The target is a DUF2249 domain-containing protein.

Target sequence: MTDIAETRPHIDVRLIPPPERHPRIFGMLHALPPGAAMLITSDHDPRPLQYHLQSNFSGLFGWEYLEQGPEVWRVAIERLNAAAAVGADTGSNCGCGCGGAH

Starting binder: SNAEEKRKIREMFKIMFELSDEEAAKYSMEDIYRKIHRKIESPELRRELERAWENYRRTGSARDLKEFMEKIMMAML

A model of the two together, with the target as the first chain:
């Protein structure tokens, strides 16, 4: 299970002070190349984040619960090849998926 | 538009507090602000929410409502 997942960026928000969580999560999200995913671990259901992504970044991110509480919540967020998203990758950038965002 | 941004905020608020559509409809934007504000424990995040709310109150703009929604989501991470 975790061998392949260990190469995906992972943010455990339980270990991060609340004001730093958003910059860390969104910095990672914007760095994902199409097809790549990141993991988030939390002590509560991150439903507000899910809704925010779906309503303000429609078609750009996929969402999958890997663990559904009650004590530990884990989700995978995938950067999709969104057909409808205005901000979808418009370049022919062939950079590395990890940290290669332009 | 203001109406679209308010709808998004109300929906996110409904999700956060597990409300029905009918229950969520009873909250004004200010009611939502006050309820979220009371829930925030981080002084820094509380101040960011306060600033975003004050900006919206001053301008009435959809841009400031978008910022307000983002600060609500940030506070619940």
């Amino acid at each position: 299970m975790t061998d392949i997942a260990e190469t995906r960026p992972h943010i455990d928000v339980r270990l991060i002070p609340p004001p730093e969580r958003h910059p860390r999560i969104f910095g990672m999200l914007h760095a994902l190349p199409p097809g790549a995913a990141m993991l988030i671990t939390s002590d509560h259901d991150p439903r507000p984040l899910q809704y925010h992504l779906q309503s303000n970044f429609s078609g750009l991110f996929g969402w999958e619960y890997l663990e559904q509480g009650p004590e530990v919540w884990r989700v995978a967020i995938e950067r999709l090849n969104a057909a409808a998203a205005v901000g979808a990758d418009t370049g022919s950038n062939c950079g590395c998926g990890c940290g290669g965002a332009h | 538009s203001n109406a679209e941004e308010k709808r998004k905020i109300r929906e996110m608020f409904k999700i956060m507090f597990e409300l029905s559509d009918e229950e969520a409809a009873k909250y004004s934007m200010e009611d939502i602000y006050r309820k979220i504000h009371r829930k925030i424990e981080s002084p820094e995040l509380r101040r960011e929410l306060e600033r975003a709310w004050e900006n919206y109150r001053r301008t009435g703009s959809a841009r400031d409502l978008k910022e307000f929604m983002e600060k609500i989501m940030m506070a619940m991470l």

Every structure and every effect on binding described here is a computer prediction, not a measurement.

What happens when the binder's Glu44 changes to Lys? Predicted affinity falls relative to the starting design, which is the running best. Both side chains rest against the target's Pro19 from the binder's fourth helix, and binder Glu70 even adds packing with target His22. The contacts don't explain the loss, though reversing the charge may matter.

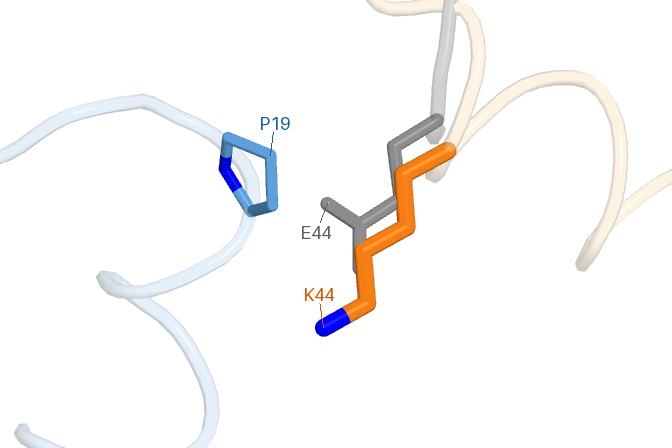
Glu44 to Lys beside Pro19, with the old side chain in gray, the new one in orange and target residues in blue. In every panel, a dashed line is a polar contact in that particular model; only those that persist from model to model count as bonds in the text.

How about Leu77 to Ile, at the binder's tail end? Computed binding goes down. Leu77 lies against the target's Arg21, His22, Ile25 and Leu49, and its backbone hydrogen-bonds to Arg21. Ile keeps all of this except Leu49, perhaps because branching nearer the backbone shortens its reach.

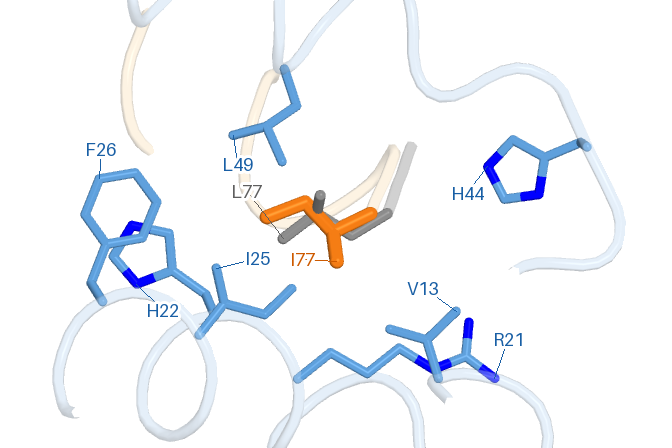
Leu77 to Ile among the target's Arg21, His22, Ile25 and Leu49.

And Leu77 to Trp? This mutant is predicted to bind worse. The large ring keeps the target's Ile25 and Leu49 and reaches Val13, Ile40 and Pro46, but gives up His22 and Arg21, hydrogen bond included. Binder Ile15 gains target Pro48, while binder Met73 loses His22. The new greasy contacts apparently don't repay what is lost.

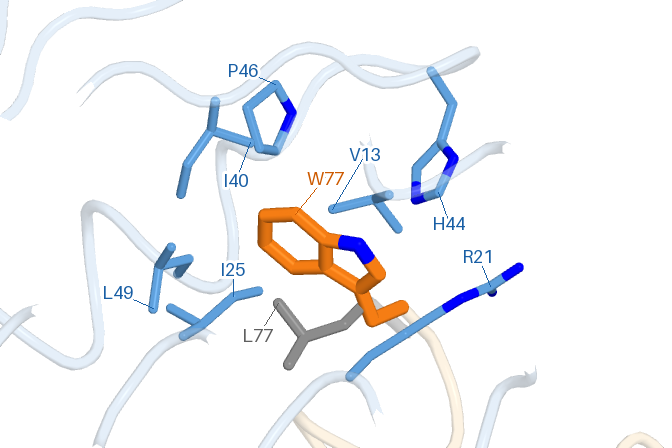
Leu77 to Trp, with target residues including Val13, Ile25, Ile40, Pro46 and Leu49.

What does Glu11 to Pro do in the binder's first helix? It brings a large predicted loss. Pro still touches the target's Tyr51, as Glu did, but hydrogen bonds vanish from binder Lys8 to target Asn56 and from binder Glu70 to target His22. Proline lacks the backbone NH a helix relies on, so it probably distorts this one.

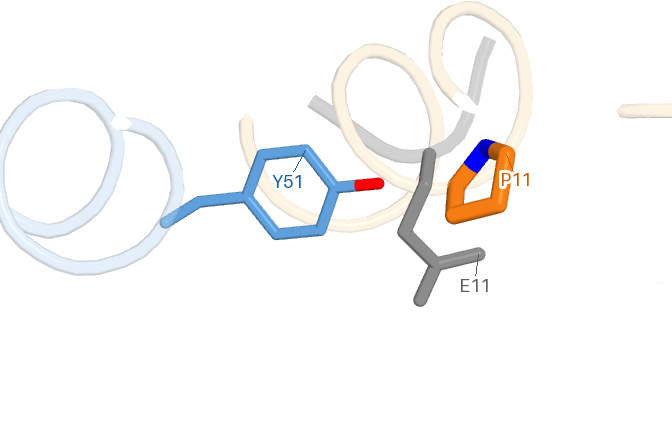
Glu11 to Pro next to the target's Tyr51.

How does Glu44 to Phe fare? It is disfavored by the calculation. Aromatic rings often stack well on proline, yet Phe simply takes over Glu's contact with the target's Pro19 and finds no new partner.

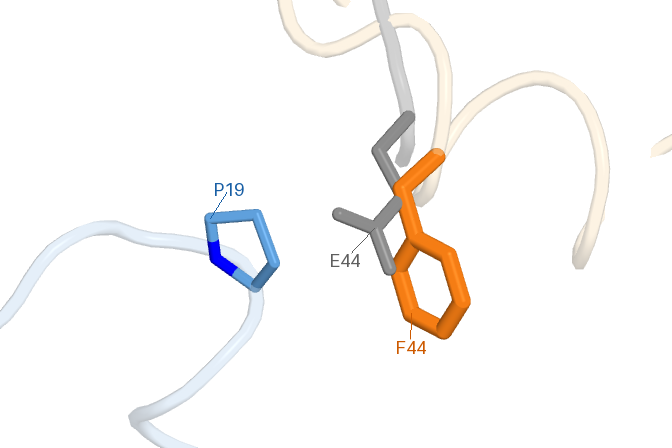
Glu44 to Phe beside the target's Pro19.

What if the binder's Ile15 becomes Val? Predicted affinity falls sharply. From the first helix, Ile15 bridges the target's Arg47 and Tyr51. Val, a carbon shorter, reaches only Arg47, and binder Lys8 loses its hydrogen bond to target Asn56. That carbon seems to help seat the helix against the tyrosine.

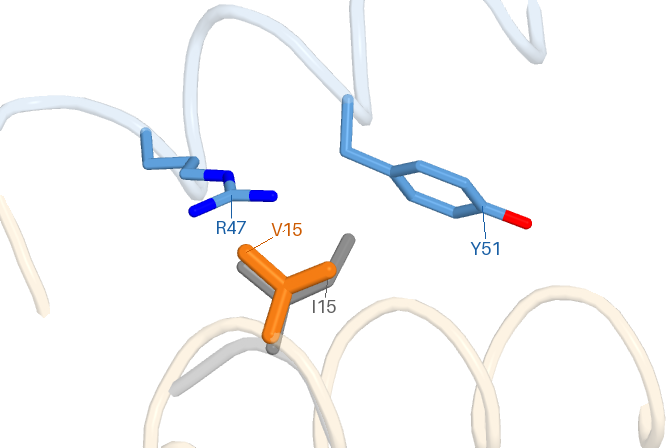
Ile15 to Val with the target's Arg47 and Tyr51.

What comes of changing Leu77 to Val? Computed binding drops a long way. Val touches the same target residues as Leu but loses the backbone hydrogen bond to Arg21. Farther off, binder Met12 leaves target Pro48, binder Met69 leaves target Tyr51, and binder Glu70 loses its bond to target His22. The shorter side chain may shift the whole binder.

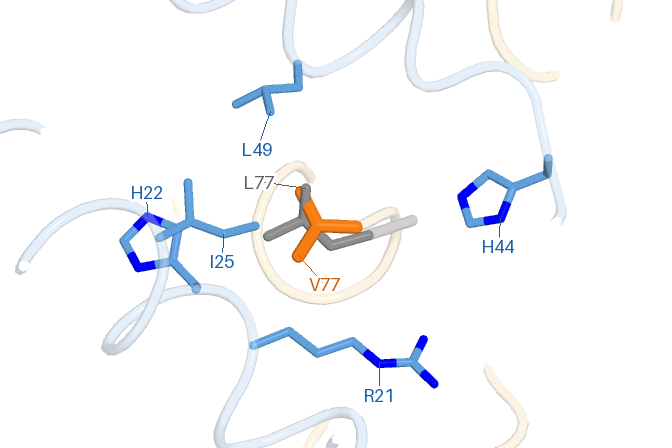
Leu77 to Val among the target's Arg21, His22, Ile25 and Leu49.

What is the effect of Ile15 to His? The mutant is predicted to bind far worse. It settles into no reliable position on the target, so its contacts can't be read. A flat, polar ring is plausibly a poor substitute for the hydrocarbon that lay against the target's Arg47 and Tyr51.

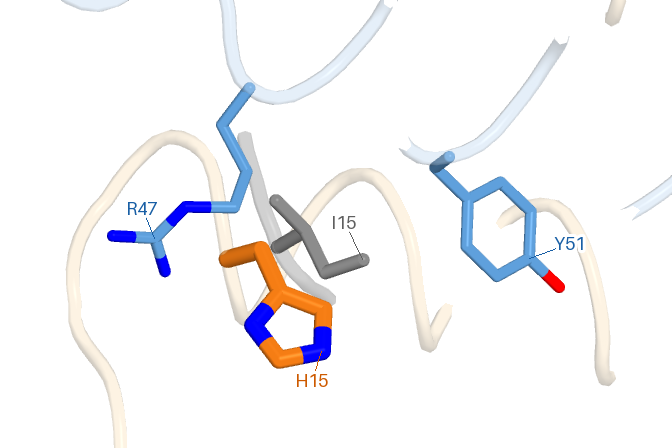
Ile15 to His, shown with the target's Arg47 and Tyr51.

How does the binder's fifth helix respond to Glu70 to Tyr? The result is a large predicted loss. Tyr hydrogen-bonds to the target's His22, as Glu did, and also packs against His22 and His52. Binder Met12 gains His52, while binder Met73 loses His22. These contacts offer no clear reason for the drop, a reminder that touching more need not mean fitting better.

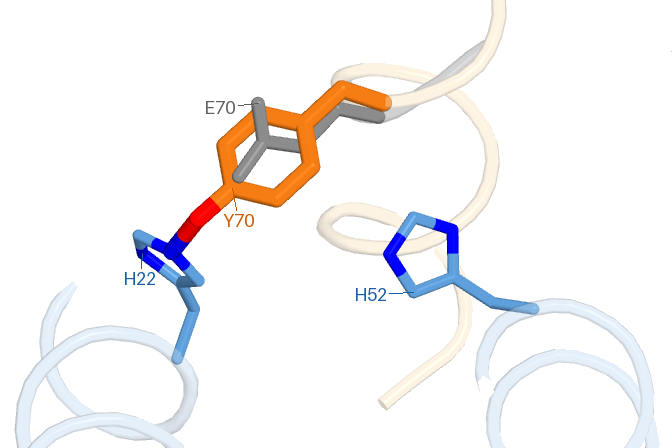
Glu70 to Tyr with the target's His22 and His52.

Where does Leu77 to Tyr lead? It is strongly disfavored by the calculation. Tyr still meets the target's Arg21, Ile25 and Leu49, but loses His22 and the backbone bond to Arg21. Binder Glu70 and Met73 also let go of His22, and binder Met69 leaves target Tyr51. With both branched and aromatic replacements doing worse, this pocket seems to suit leucine's particular shape.

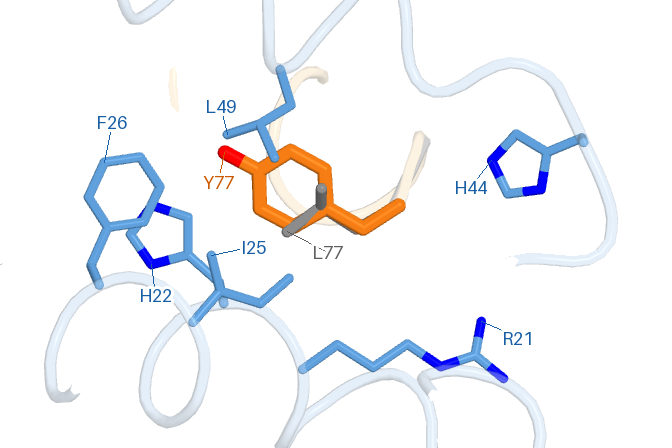
Leu77 to Tyr, with target residues including Arg21, His22, Ile25 and Leu49.

What about Glu44 to Tyr in the binder? Predicted affinity falls. The target's Pro19 remains the only partner, so the contacts give no explanation. Lys, Phe and Tyr all remove a negative charge, which may be useful near the target's Arg21, although no direct bond shows this.

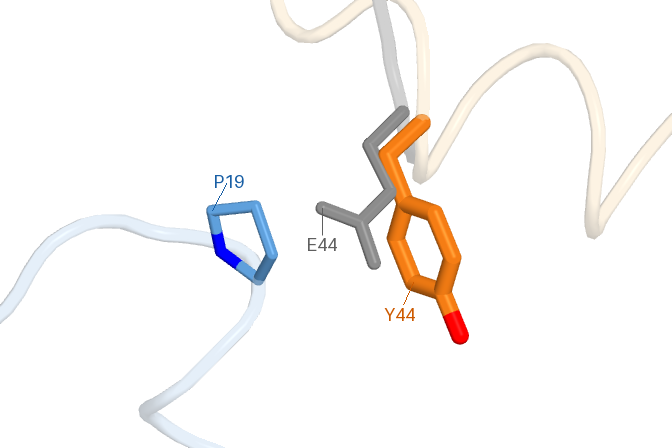
Glu44 to Tyr beside the target's Pro19.

What happens with Met12 to Phe, in the binder's first helix? Computed binding goes down steeply. Phe covers the target's Pro48 and Tyr51, as Met did, but binder Lys8, a turn away, loses its packing on target Ser55 and its hydrogen bonds to Ser55's backbone and to Asn56. The rigid ring may prop this stretch of helix away from the target.

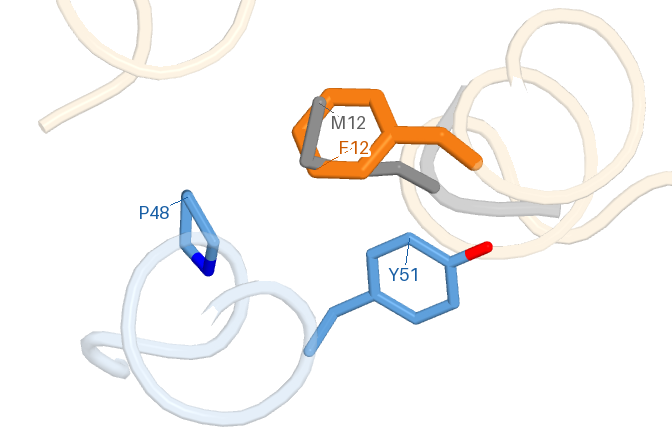
Met12 to Phe against the target's Pro48 and Tyr51.

And Met12 to Ile? This mutant is predicted to bind worse. Ile keeps the target's Tyr51 but loses Pro48, which binder Ile15 picks up. Binder Lys8 comes off target Ser55, and binder Met69 off Tyr51. Both replacements for Met12 disturb Lys8, suggesting that a flexible, unbranched chain fits here best.

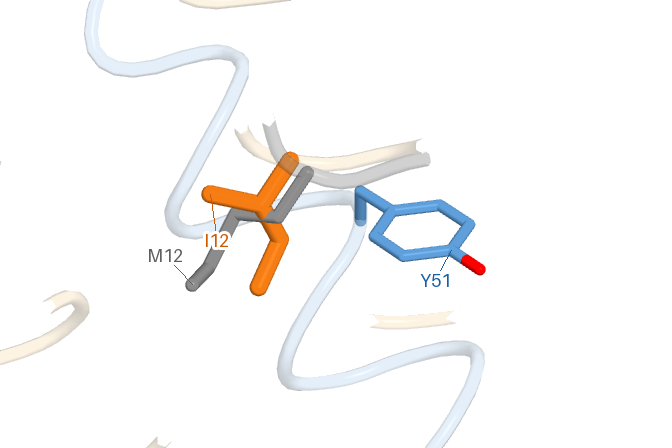
Met12 to Ile near the target's Tyr51, with the old binder laid onto the new pose.

What does Met74 to Tyr do in the binder's fifth helix? Predicted affinity rises, and this mutant becomes the running best. Met touched only the target's His22, whereas Tyr reaches Phe26 as well, and binder Met12 gains target His52. Binder Glu70 loses its hydrogen bond to His22, and binder Met73 its packing there. Those shifts in Met12 and Met73 also came with Glu70 to Tyr, so the likelier source of the gain is the new ring meeting both His22 and Phe26.

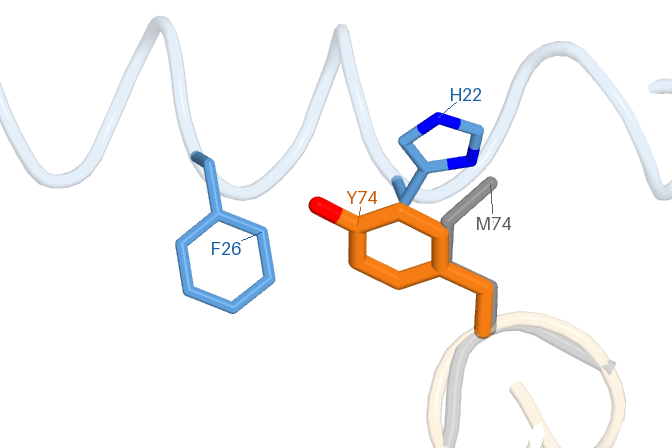
Met74 to Tyr with the target's His22 and Phe26.

With Tyr74 in place, how does Ile15 to Gln fare? It gives a predicted loss. Gln packs on the target's Arg47 and adds a backbone hydrogen bond with it, but abandons Tyr51. Binder Ser42 gains target Pro19, while binder Lys8 loses its bond to target Asn56 and binder Met12 leaves target His52. As with Val, holding Arg47 without Tyr51 appears insufficient.

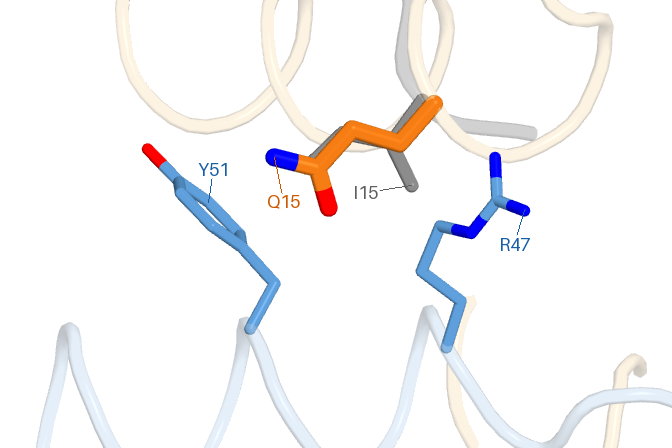
Ile15 to Gln with the target's Arg47 and Tyr51.

What if Leu45, in the binder's fourth helix, becomes Phe? The mutant is predicted to bind far worse than the running best. Both residues lie against the target's Pro18 and Pro19, so the contacts don't account for it. The ring may simply be too bulky for this spot.

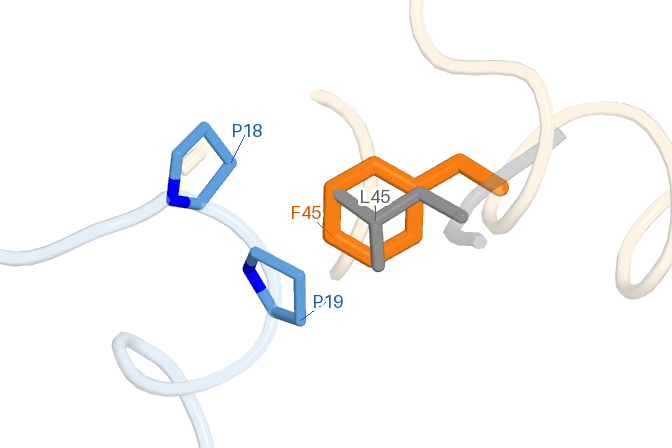
Leu45 to Phe against the target's Pro18 and Pro19.

How about Met69 to Ile, in the binder's fifth helix? Computed binding goes down. Met reached the target's Tyr51, while Ile, probably too short, has no lasting contact with the target. The binder's Lys8 gains Tyr51 and its Ile15 trades Tyr51 for Pro48, while its Met12 and Met73 lose target His52 and Leu49, respectively.

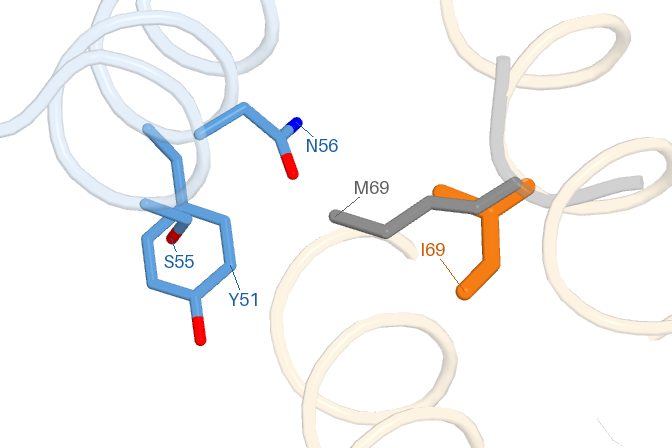
Met69 to Ile near the target's Tyr51, Ser55 and Asn56.

What does Glu44 to Tyr do now that the binder carries Tyr74? It is again disfavored by the calculation. Tyr touches only the target's Pro19, just as Glu does, so the preference for Glu holds in both backgrounds without any visible difference in contacts.

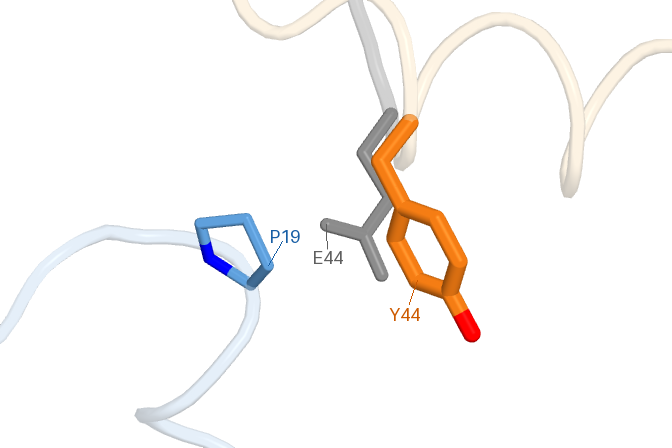
Glu44 to Tyr beside the target's Pro19, in the binder carrying Tyr74.

What comes of Met76 to Ser, near the end of the binder's fifth helix? It brings a predicted gain and becomes the running best. In the Tyr74 design, Met76 packs on the target's Pro48 and hydrogen-bonds through its backbone to the target's His44. Ser does both too, so the contacts leave the gain unexplained, though a smaller side chain might ease crowding.

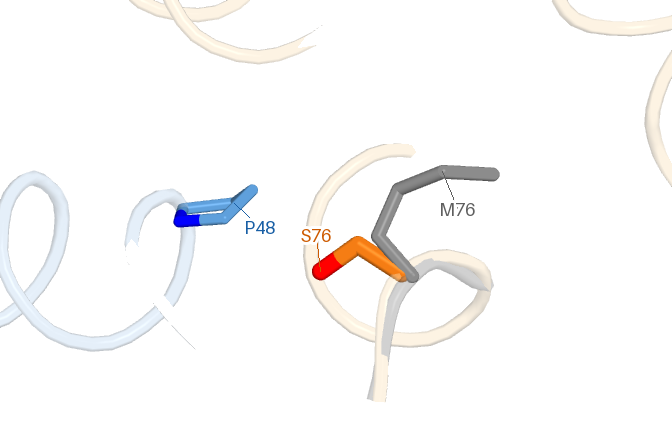
Met76 to Ser beside the target's Pro48.

The best design overall carries Met74 to Tyr and Met76 to Ser. It is predicted to bind far better than the starting design, and its interface is modelled with confidence.

Final binder: SNAEEKRKIREMFKIMFELSDEEAAKYSMEDIYRKIHRKIESPELRRELERAWENYRRTGSARDLKEFMEKIMYASL

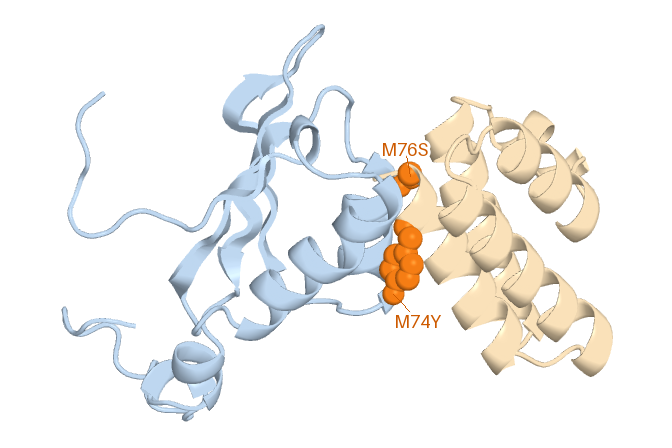
The final complex, with the target in pale blue, the binder in pale orange and the side chains that differ from the start as orange spheres.

So what does this target want? The predictions favor closely fitted, mostly nonpolar side chains on two patches. On the patch around the target's Arg47, Pro48, Tyr51 and His52, they favor flexible Met at binder positions 12 and 69, and Ile at 15 to bridge Arg47 and Tyr51. Binder Glu11, Met16 and Met73 add packing, and binder Lys8 bonds to target Asn56 at the edge, though of these only Glu11 was varied.

On the patch from the target's Pro18 to Phe26, the predictions favor binder Leu77 in the pocket that extends to Leu49, Tyr74 against His22 and Phe26, and Leu45 and Glu44 by the prolines. At binder position 76, whose backbone bonds to target His44, small Ser is preferred to Met.

The calculations argue against proline at binder position 11, a shorter or polar residue at 15, Ile at 12, 69 or 77, Val at 77 and Lys at 44. They also disfavor the aromatic rings tried at 12, 44, 45, 70 and 77. A ring earns a predicted gain only at 74, where it meets the target's His22 and Phe26 together.